Side-chain swaps in a minibinder against a Pseudomonadota ACT domain-containing protein

The surface that the binder covered on this ACT domain-containing protein from Pseudomonadota had a largely nonpolar floor of strands, with an acidic helix at one edge and a loop carrying proline and phenylalanine at another. The 81-residue binder lay across it with its first and third helices. All structures and binding effects here were predicted by a model, and experiments might show something different.

Target sequence: MPKDFVVTFVARDRPGLVDLMSEVVTAHGGNWLESRMARLAEKFAGIVRVQAPDDKAEAMADALANLSDHGFRVTVEEARTEETAEAGKVLNLEILGPDQPGIVHEISHCLAEHKVSVEELETSLEDAPFAGGKLFRAALTLHLPAGLSEDSLADALEEIGSAVMVDVTFGTPN

Starting binder: MSKEYEKKLRRRASRLNFRILKIVLGYPGKEEVKEIEKKIEELKEIVKELEKDGSKKTLRESRERLAFVEEMLPELKELNA

The two are predicted to dock like this:
Amino acid sequence: MPKDFVVTFVARDRPGLVDLMSEVVTAHGGNWLESRMARLAEKFAGIVRVQAPDDKAEAMADALANLSDHGFRVTVEEARTEETAEAGKVLNLEILGPDQPGIVHEISHCLAEHKVSVEELETSLEDAPFAGGKLFRAALTLHLPAGLSEDSLADALEEIGSAVMVDVTFGTPN
Amino acid sequence: MSKEYEKKLRRRASRLNFRILKIVLGYPGKEEVKEIEKKIEELKEIVKELEKDGSKKTLRESRERLAFVEEMLPELKELNA
């Protein structure tokens, strides 16, 4: 029975980081299942789900962990194979507003109160001289629990205050 | 006014602001500034509606949304003059 692992890592950004990780997976007969990775400042970091044959799984996990000898800070965990309960709808939304302290916390708290799962969250401060400096931007991919509508979530987010401008788009992966 | 109607007005105001900000981030030209002006007029109509019978919170927030985007317009027009 094949085994799944979740690998998290951070390294100084440089060419070939993904190649190093993928070589380890391939060398052990493994399969790269899914991943999310990004560069931020001078770092590259991410999370990867990989699978290996049972007889090579521990060797692959050890080899991935030993990438720490190549400038990675890495954690390898065996993933539980579990059936995902139906999560309801996938929702994409974007938020814009004036940069203000605590805005990420207010948004994340609202999502948590409504039991919304965050699949992806990207934030940035955008230069907007016409808007007095910088605008906060968030792009989110969310899983809504059964029974929570898009409109209800948008209402809740807008109740945070006038600094939260929301646009909701359904099911639009880019 | 009903809570549901007031929520619809709030959502429209938020969406209008969002669309204006997206245009601003895209370095708008003359045609985009005209679109911003149109959306600001729509936002003003929402504020007028809320002034009739909206809650104090929603009215205050909608006025803040309007003021935020109105403050941008003179500079945007000047750059495209």

Residues numbered up to 81 below belong to the binder, and those from 94 upward to the target. Each mutant was made from, and compared with, the best design so far, called the template.

The first mutant was L43I+F68Y. Leu43, in helix 2, had no lasting target contact, while Phe68, in helix 3, lay against the target's Pro98, Ala131, Leu135 and Met165. The mutant was predicted to bind more tightly and became the template. Tyr68 kept those partners, Ile43 stayed off the interface, and the binder's Arg65 gained backbone hydrogen bonds to Glu158 and Ser162. Helix 3 may have seated better, though neither swap was tested alone.

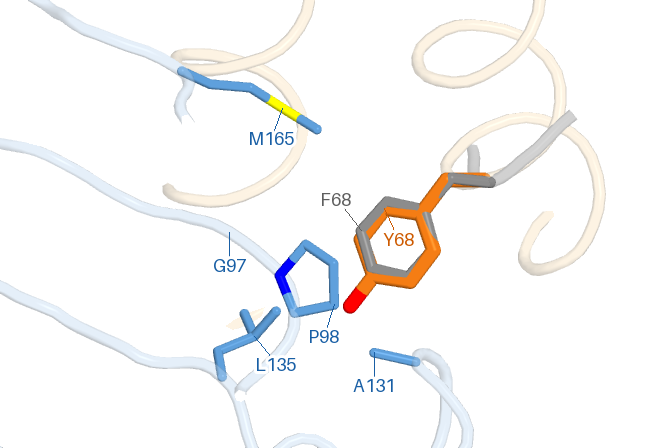
F68Y beside the target's Pro98, Ala131, Leu135 and Met165, with the old side chain gray, the new one orange and target residues blue. Only one of the repeated predictions is pictured each time, with dashes for its possible hydrogen bonds; the description keeps to bonds found in a majority of the models.

Y27W+E61F+E64P+A67E came next. Tyr27, in a binder loop, touched Pro129 and Phe130. In helix 3, Glu61 touched Gly161 and Ser162, Glu64 hydrogen-bonded to Ser162, and Ala67 had no steady partner. The combination was superior by the score and was carried forward. The pose shifted: Trp27 spread over Asp127, Ala128 and Pro129, Phe61 met Glu159 and Ser162, Pro64 grazed Met165, and Glu67 stayed free. Broader aromatic packing and less negative charge near the acidic helix may have outweighed the salt bridges lost by Arg10 and Arg15.

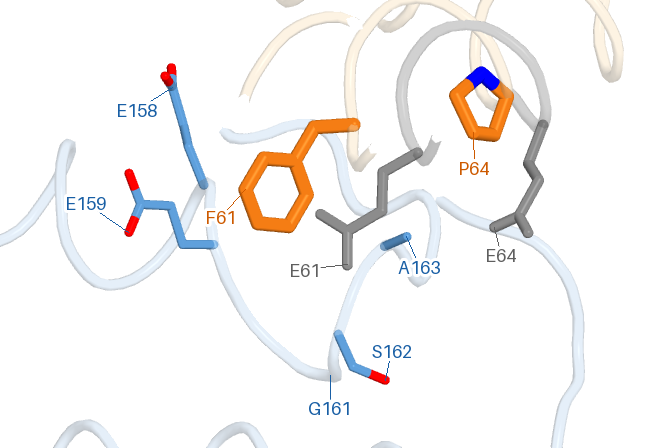
E61F and E64P near the target's Glu158, Glu159, Gly161 and Ser162.

In R11A+S14D+L25G+M72I, the swaps reached both ends of the site. Arg11 formed salt bridges with the target's Asp151, Asp155 and Glu158, Ser14 hydrogen-bonded to Asp167, Leu25 rested on Leu96, Glu126 and Leu135, and Met72 touched Phe130. Predicted binding was far weaker, with no reliable pose. Removing a positive charge and adding a negative one probably suited the acidic edge poorly, and glycine would have both stripped away packing and loosened helix 1.

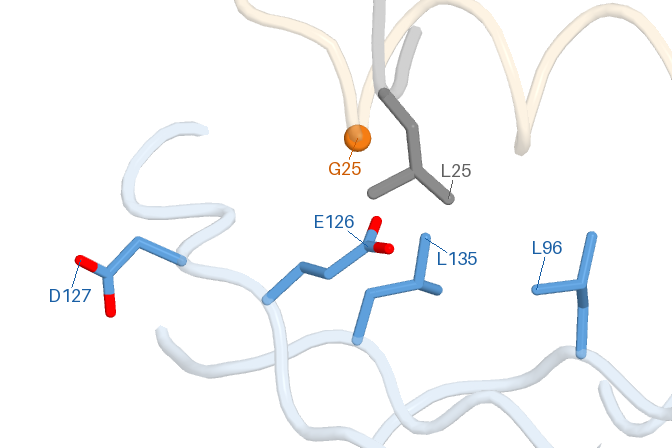
L25G with the target's Leu96, Glu126, Asp127 and Leu135.

S14L+E75S replaced Ser14, the partner of Asp167, and Glu75, which touched Phe130 and hydrogen-bonded to the backbone of Ala131. This pair was predicted to bind more tightly, and it became the new template. Leu14 packed against Glu158 and Met165, the binder's Asn17 and Phe18 also picked up Met165, and Ser75 still reached Phe130. Closer packing around the methionine may have helped, as may shedding a negative charge against an acidic target.

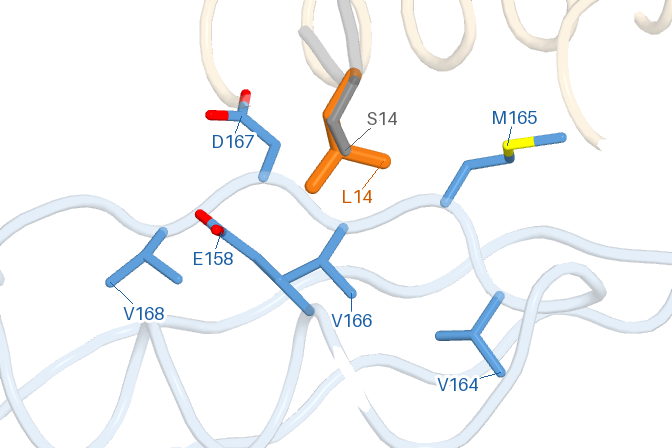
S14L beside the target's Glu158, Met165, Val166 and Asp167.

R15Q+L25Q+R60Q+S75N put amides at four positions. Arg15 and Arg60 only brushed Asp167 and Ser162, respectively, while Leu25 covered Leu96, Glu126 and Leu135, and Ser75 touched Phe130. By the score, the mutant was inferior. Gln25 hydrogen-bonded to Glu126 and Asn75 to the backbone of Phe130, but Gln15 and Gln60 held nothing, and Trp27 slid from Asp127 and Ala128 toward Phe130. The new hydrogen bonds apparently did not make up for the lost nonpolar cover and positive charge.

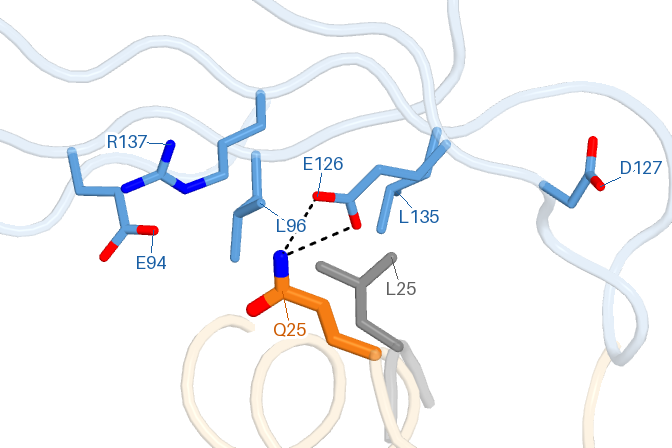
L25Q among the target's Leu96, Glu126, Leu135 and Arg137.

R11Q+R65E changed two arginines. Arg11 paired with the acidic helix and also bonded to the backbone of Asp151. Arg65 donated hydrogen bonds to the backbone of Glu158, Gly161 and Val164, and packed against Ser162 and Met165. The mutant was predicted to bind much more weakly and could not be placed with confidence. Glutamine cannot form salt bridges, and glutamate cannot donate to backbone carbonyls, so either swap could have been responsible.

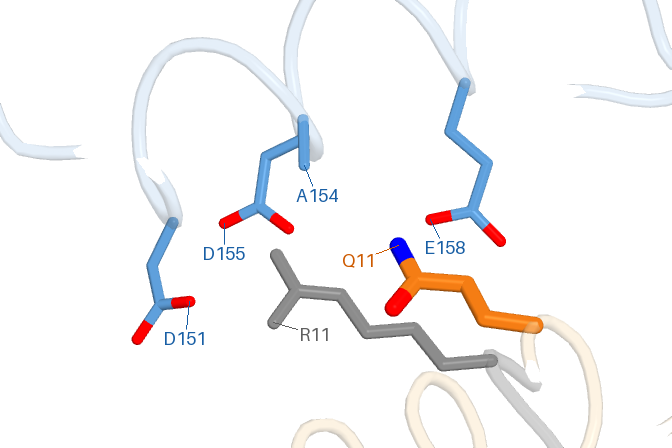
R11Q facing the target's Asp151, Ala154, Asp155 and Glu158.

The next mutant was L14E+L21Y+K22R+L76F. Leu14 touched Glu158 and Met165, Leu21 sat on Leu96, Leu135 and Met165, Lys22 lay against Leu96 and formed a salt bridge with Glu94, and Leu76 touched Pro129. It proved far inferior by the score, and its pose was uncertain. Glu14 would have faced the target's Glu158, and tyrosine may have been too bulky for the floor under position 21.

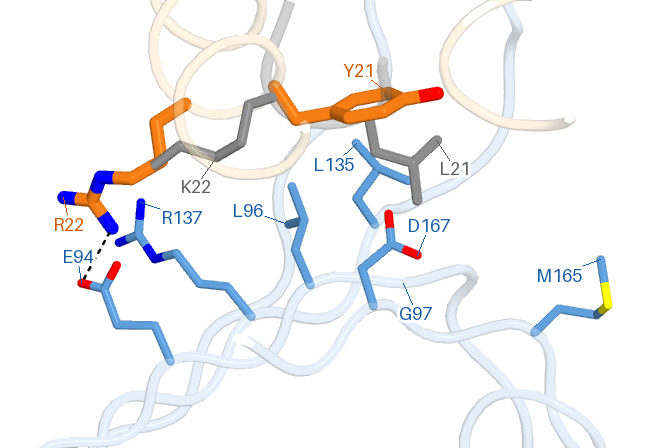
L21Y and K22R over the target's Glu94, Leu96, Leu135 and Met165.

R65K+S75K placed lysines at Arg65, with its backbone hydrogen bonds, and at Ser75, next to the target's Phe130. Weaker binding was predicted. Lys65 bonded to the backbone of Glu158 and Ser162 but not to Gly161 or Val164. Lys75 still touched Phe130, while Trp27 left Asp127 and Ala128. Charge alone seemed insufficient at position 65, where arginine's broad guanidinium group could span more carbonyls, although Lys75 may have shared in the cost.

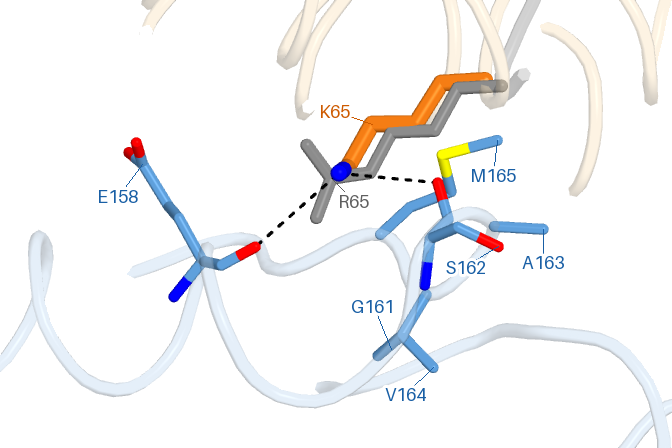
R65K beside the target's Glu158, Gly161, Ser162 and Val164.

L14S+I23K restored serine in place of Leu14, which packed on Glu158 and Met165, and changed Ile23, which had no steady target contact. The result was inferior by the score. Ser14 only skimmed Met165 and Val166, Lys23 found no partner, and the binder's Arg11 and Leu76 lost packing against Glu158 and Pro129, respectively. Either the smaller side chain at 14 or an effect of Lys23 on the binder's own fold could have explained it.

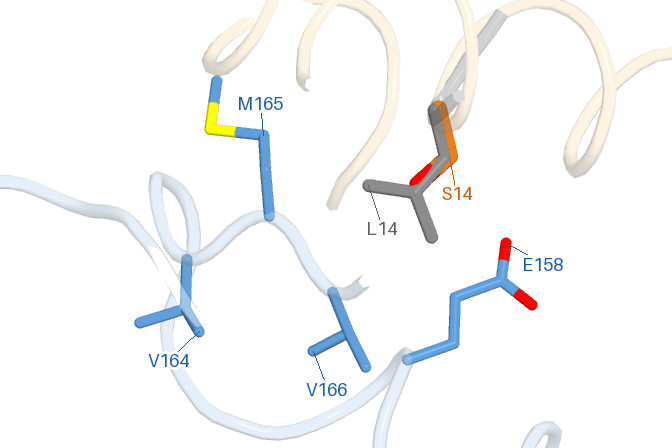
L14S near the target's Glu158, Val164, Met165 and Val166.

L21T+R60N+R65S+S75W altered Leu21 on the nonpolar floor, Arg60 at the fringe by Ser162, Arg65 at its backbone site and Ser75 by Phe130. The prediction was for much weaker binding, without a dependable pose. Serine was probably too short to replace the arginine's hydrogen bonds, and threonine would have covered less of Leu96, Leu135 and Met165.

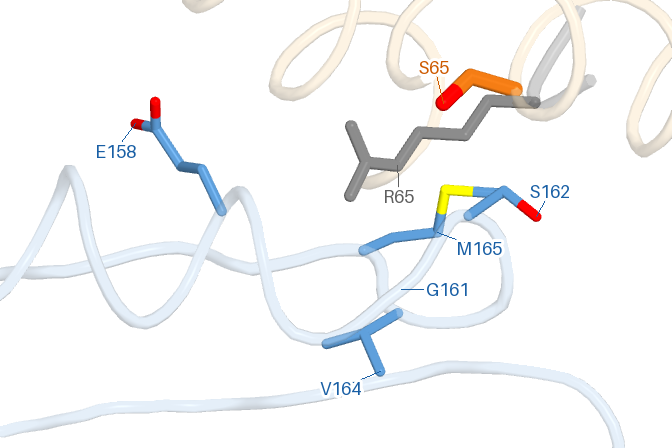
R65S, laid onto the template's pose, with the target's Glu158, Gly161, Val164 and Met165.

L14S+K56E again took Leu14 away from Glu158 and Met165, this time with a swap at Lys56, a helix 3 residue off the interface. Predicted binding was about the same, and the template stayed. Neither new residue held a target contact, and Phe61 moved from Glu159 to Glu158. Leu14 therefore looked dispensable in this setting. That cast suspicion on I23K in the earlier pair, though the contacts did not explain the difference.

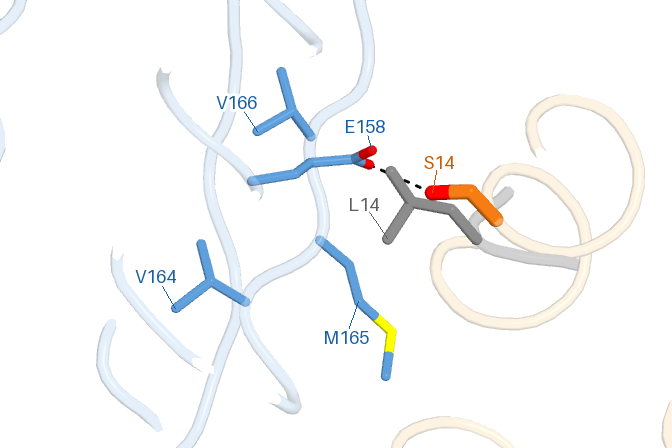
L14S with the target's Glu158, Met165 and Val166.

R10M+F18M changed two helix 1 residues. Arg10 made only glancing contact with Glu159, whereas Phe18 spanned the target's Glu94, Ile95, Leu96, Met165, Val166 and Asp167. This mutant was predicted to bind more weakly. Met10 grazed Glu158, Met18 no longer reached Glu94 or Ile95, and Lys22 lost its packing on Leu96. A flat ring probably covered the neighboring strands better than a flexible chain, though the lost charge may also have mattered.

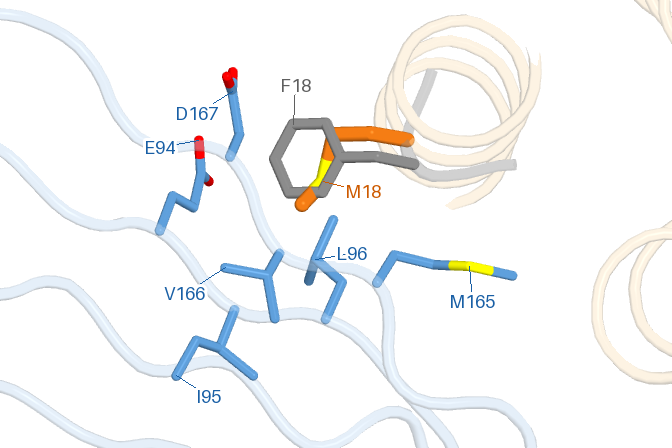
F18M over the target's Glu94, Ile95, Leu96, Met165, Val166 and Asp167.

L14W+F18M+V24N+R65E involved Leu14 beside Met165, Phe18 across the strands, Val24 against Pro129 and Phe130, and Arg65 at the target backbone. The score rated it far inferior, and no trustworthy pose emerged. Glu65 would have pointed a negative charge at carbonyl oxygens, while Met18 and Asn24 probably thinned the nonpolar contact. The effect of Trp14 could not be separated.

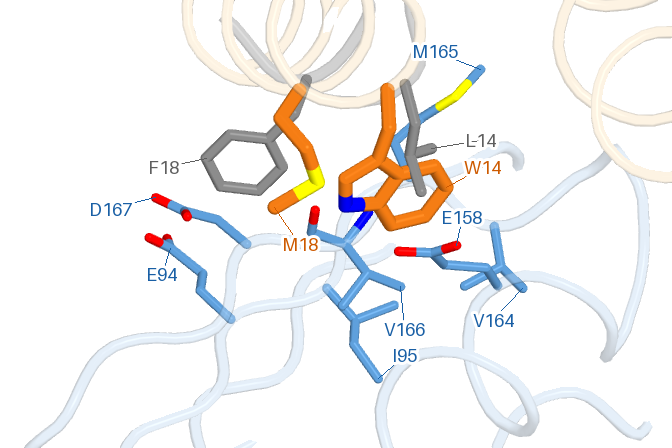
F18M and L14W, laid onto the template's pose, near the target's Glu94, Ile95, Glu158 and Met165.

R11A+L14F+M72R+L79K replaced Arg11 at the acidic helix, Leu14 by Glu158 and Met165, and Met72 and Leu79, which touched Phe130 and Pro129, respectively. It was predicted to bind far more weakly, with its placement unresolved. Alanine could make none of Arg11's salt bridges, and charged side chains at 72 and 79 likely suited the nonpolar loop poorly.

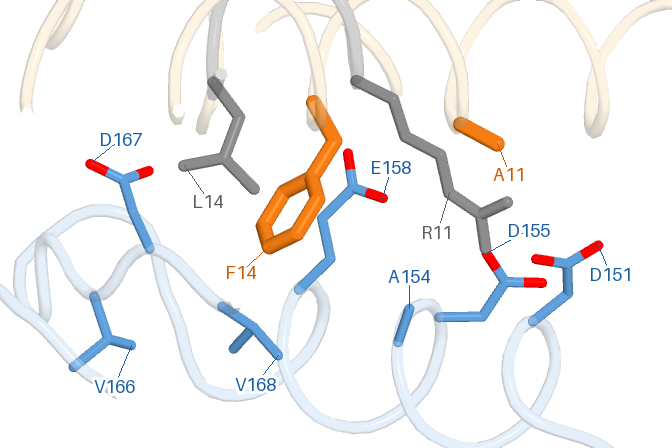
L14F and R11A near the target's Asp151, Asp155, Glu158 and Val166.

In V24F+F61Y+P64Q+R65L, the outgoing residues were Val24 on Pro129 and Phe130, Phe61 on Glu159 and Gly161, Pro64 on Ser162, and the backbone-bonding Arg65. This set was far inferior by the score and gave no convincing pose. Leucine has no side-chain donor for the carbonyls that Arg65 held, and Phe24 may have crowded the target's loop.

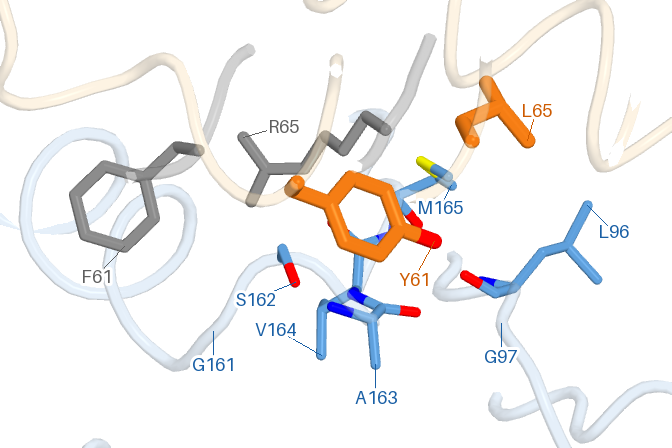
R65L and F61Y, laid onto the template's pose, by the target's Gly161, Ser162, Val164 and Met165.

R15G+R65A+Y68F+L76M changed Arg15, marginal at Asp167, along with Arg65 at the backbone site, Tyr68 on Pro98, Leu135 and Met165, and Leu76 on Pro129. Modelled binding was much weaker. Ala65 retained only packing against Met165, Phe68 lost that methionine, Met76 moved to Phe130, and Gly15 made no contact. The missing hydrogen bonds at 65 were a likely cause, perhaps compounded by glycine destabilizing helix 1.

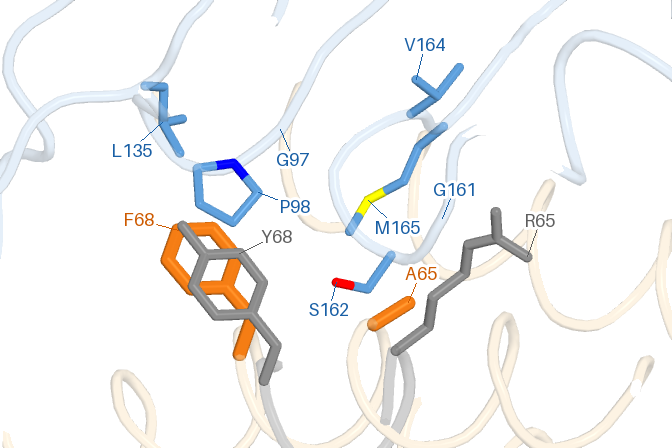
Y68F and R65A with the target's Pro98, Leu135, Gly161, Val164 and Met165.

L14M+L25Y+R65L+S75D swapped Leu14 beside Met165, Leu25 over Leu96, Glu126 and Leu135, Arg65 at the target backbone, and Ser75 by Phe130. The mutant was predicted to bind much more weakly, and its pose remained in doubt. Leu65 again offered no hydrogen bonds, tyrosine may have overfilled position 25, and Asp75 added negative charge against an acidic target.

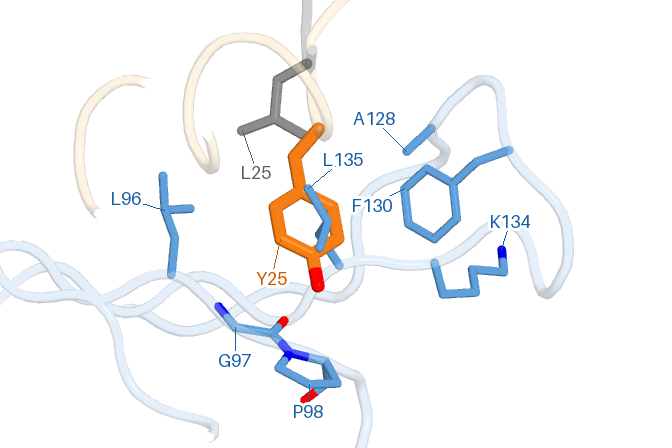
L25Y, laid onto the template's pose, near the target's Leu96, Ala128, Phe130 and Leu135.

V24D+L25F changed neighbors in helix 1: Val24, which touched Pro129 and Phe130, and Leu25, which touched Leu96, Glu126 and Leu135. The pair was far inferior by the score. Asp24 hydrogen-bonded to the backbone of Phe130 and Ala131, but Phe25 kept only Glu126, and Tyr68 also lost Leu135. Uncovering the target's leucines and pressing a charge against the loop probably cost more than the new bonds returned.

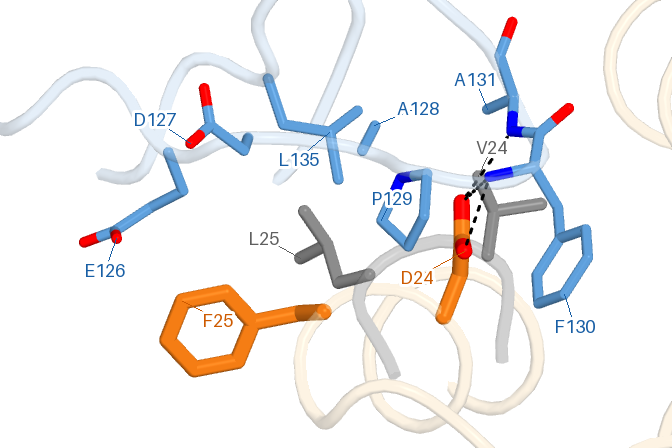
V24D and L25F beside the target's Glu126, Pro129, Phe130, Ala131 and Leu135.

The best design overall was the template reached with S14L+E75S, which carried S14L+Y27W+L43I+E61F+E64P+A67E+F68Y+E75S relative to the start. It was predicted to bind far more tightly than the starting binder, with a confidently modelled interface.

Final binder: MSKEYEKKLRRRALRLNFRILKIVLGWPGKEEVKEIEKKIEEIKEIVKELEKDGSKKTLRFSRPRLEYVEEMLPSLKELNA

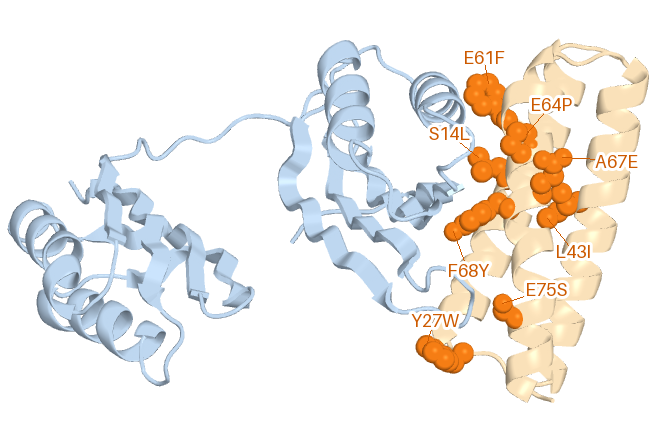
The whole final complex, with the target pale blue, the binder pale orange and side chains that differ from the start as orange spheres.

The predictions favored two arginine anchors on the binder: Arg11 against the target's Asp151, Asp155 and Glu158, and Arg65 against the backbone of Glu158, Gly161 and Val164. Every mutant that replaced either fared worse, even with lysine at 65, although each also carried other swaps. Lysines at 7, 22 and 57 supplied further salt bridges to the acidic rim.

Over the floor formed by the target's Leu96, Leu135 and Met165, the predictions favored phenylalanine at 18, leucines at 21 and 25, and tyrosine at 68. Against the loop around Pro129 and Phe130, they favored mostly nonpolar cover from Val24, Trp27, Met72, Leu76 and Leu79, with a small serine at 75. Phe61 and Pro64 belonged to an improving set, while position 14 accepted leucine or serine. The changes to avoid, by these predictions, were acids facing the acidic helix, shorter or aromatic replacements at 21 and 25, and nonpolar packing traded for new hydrogen bonds.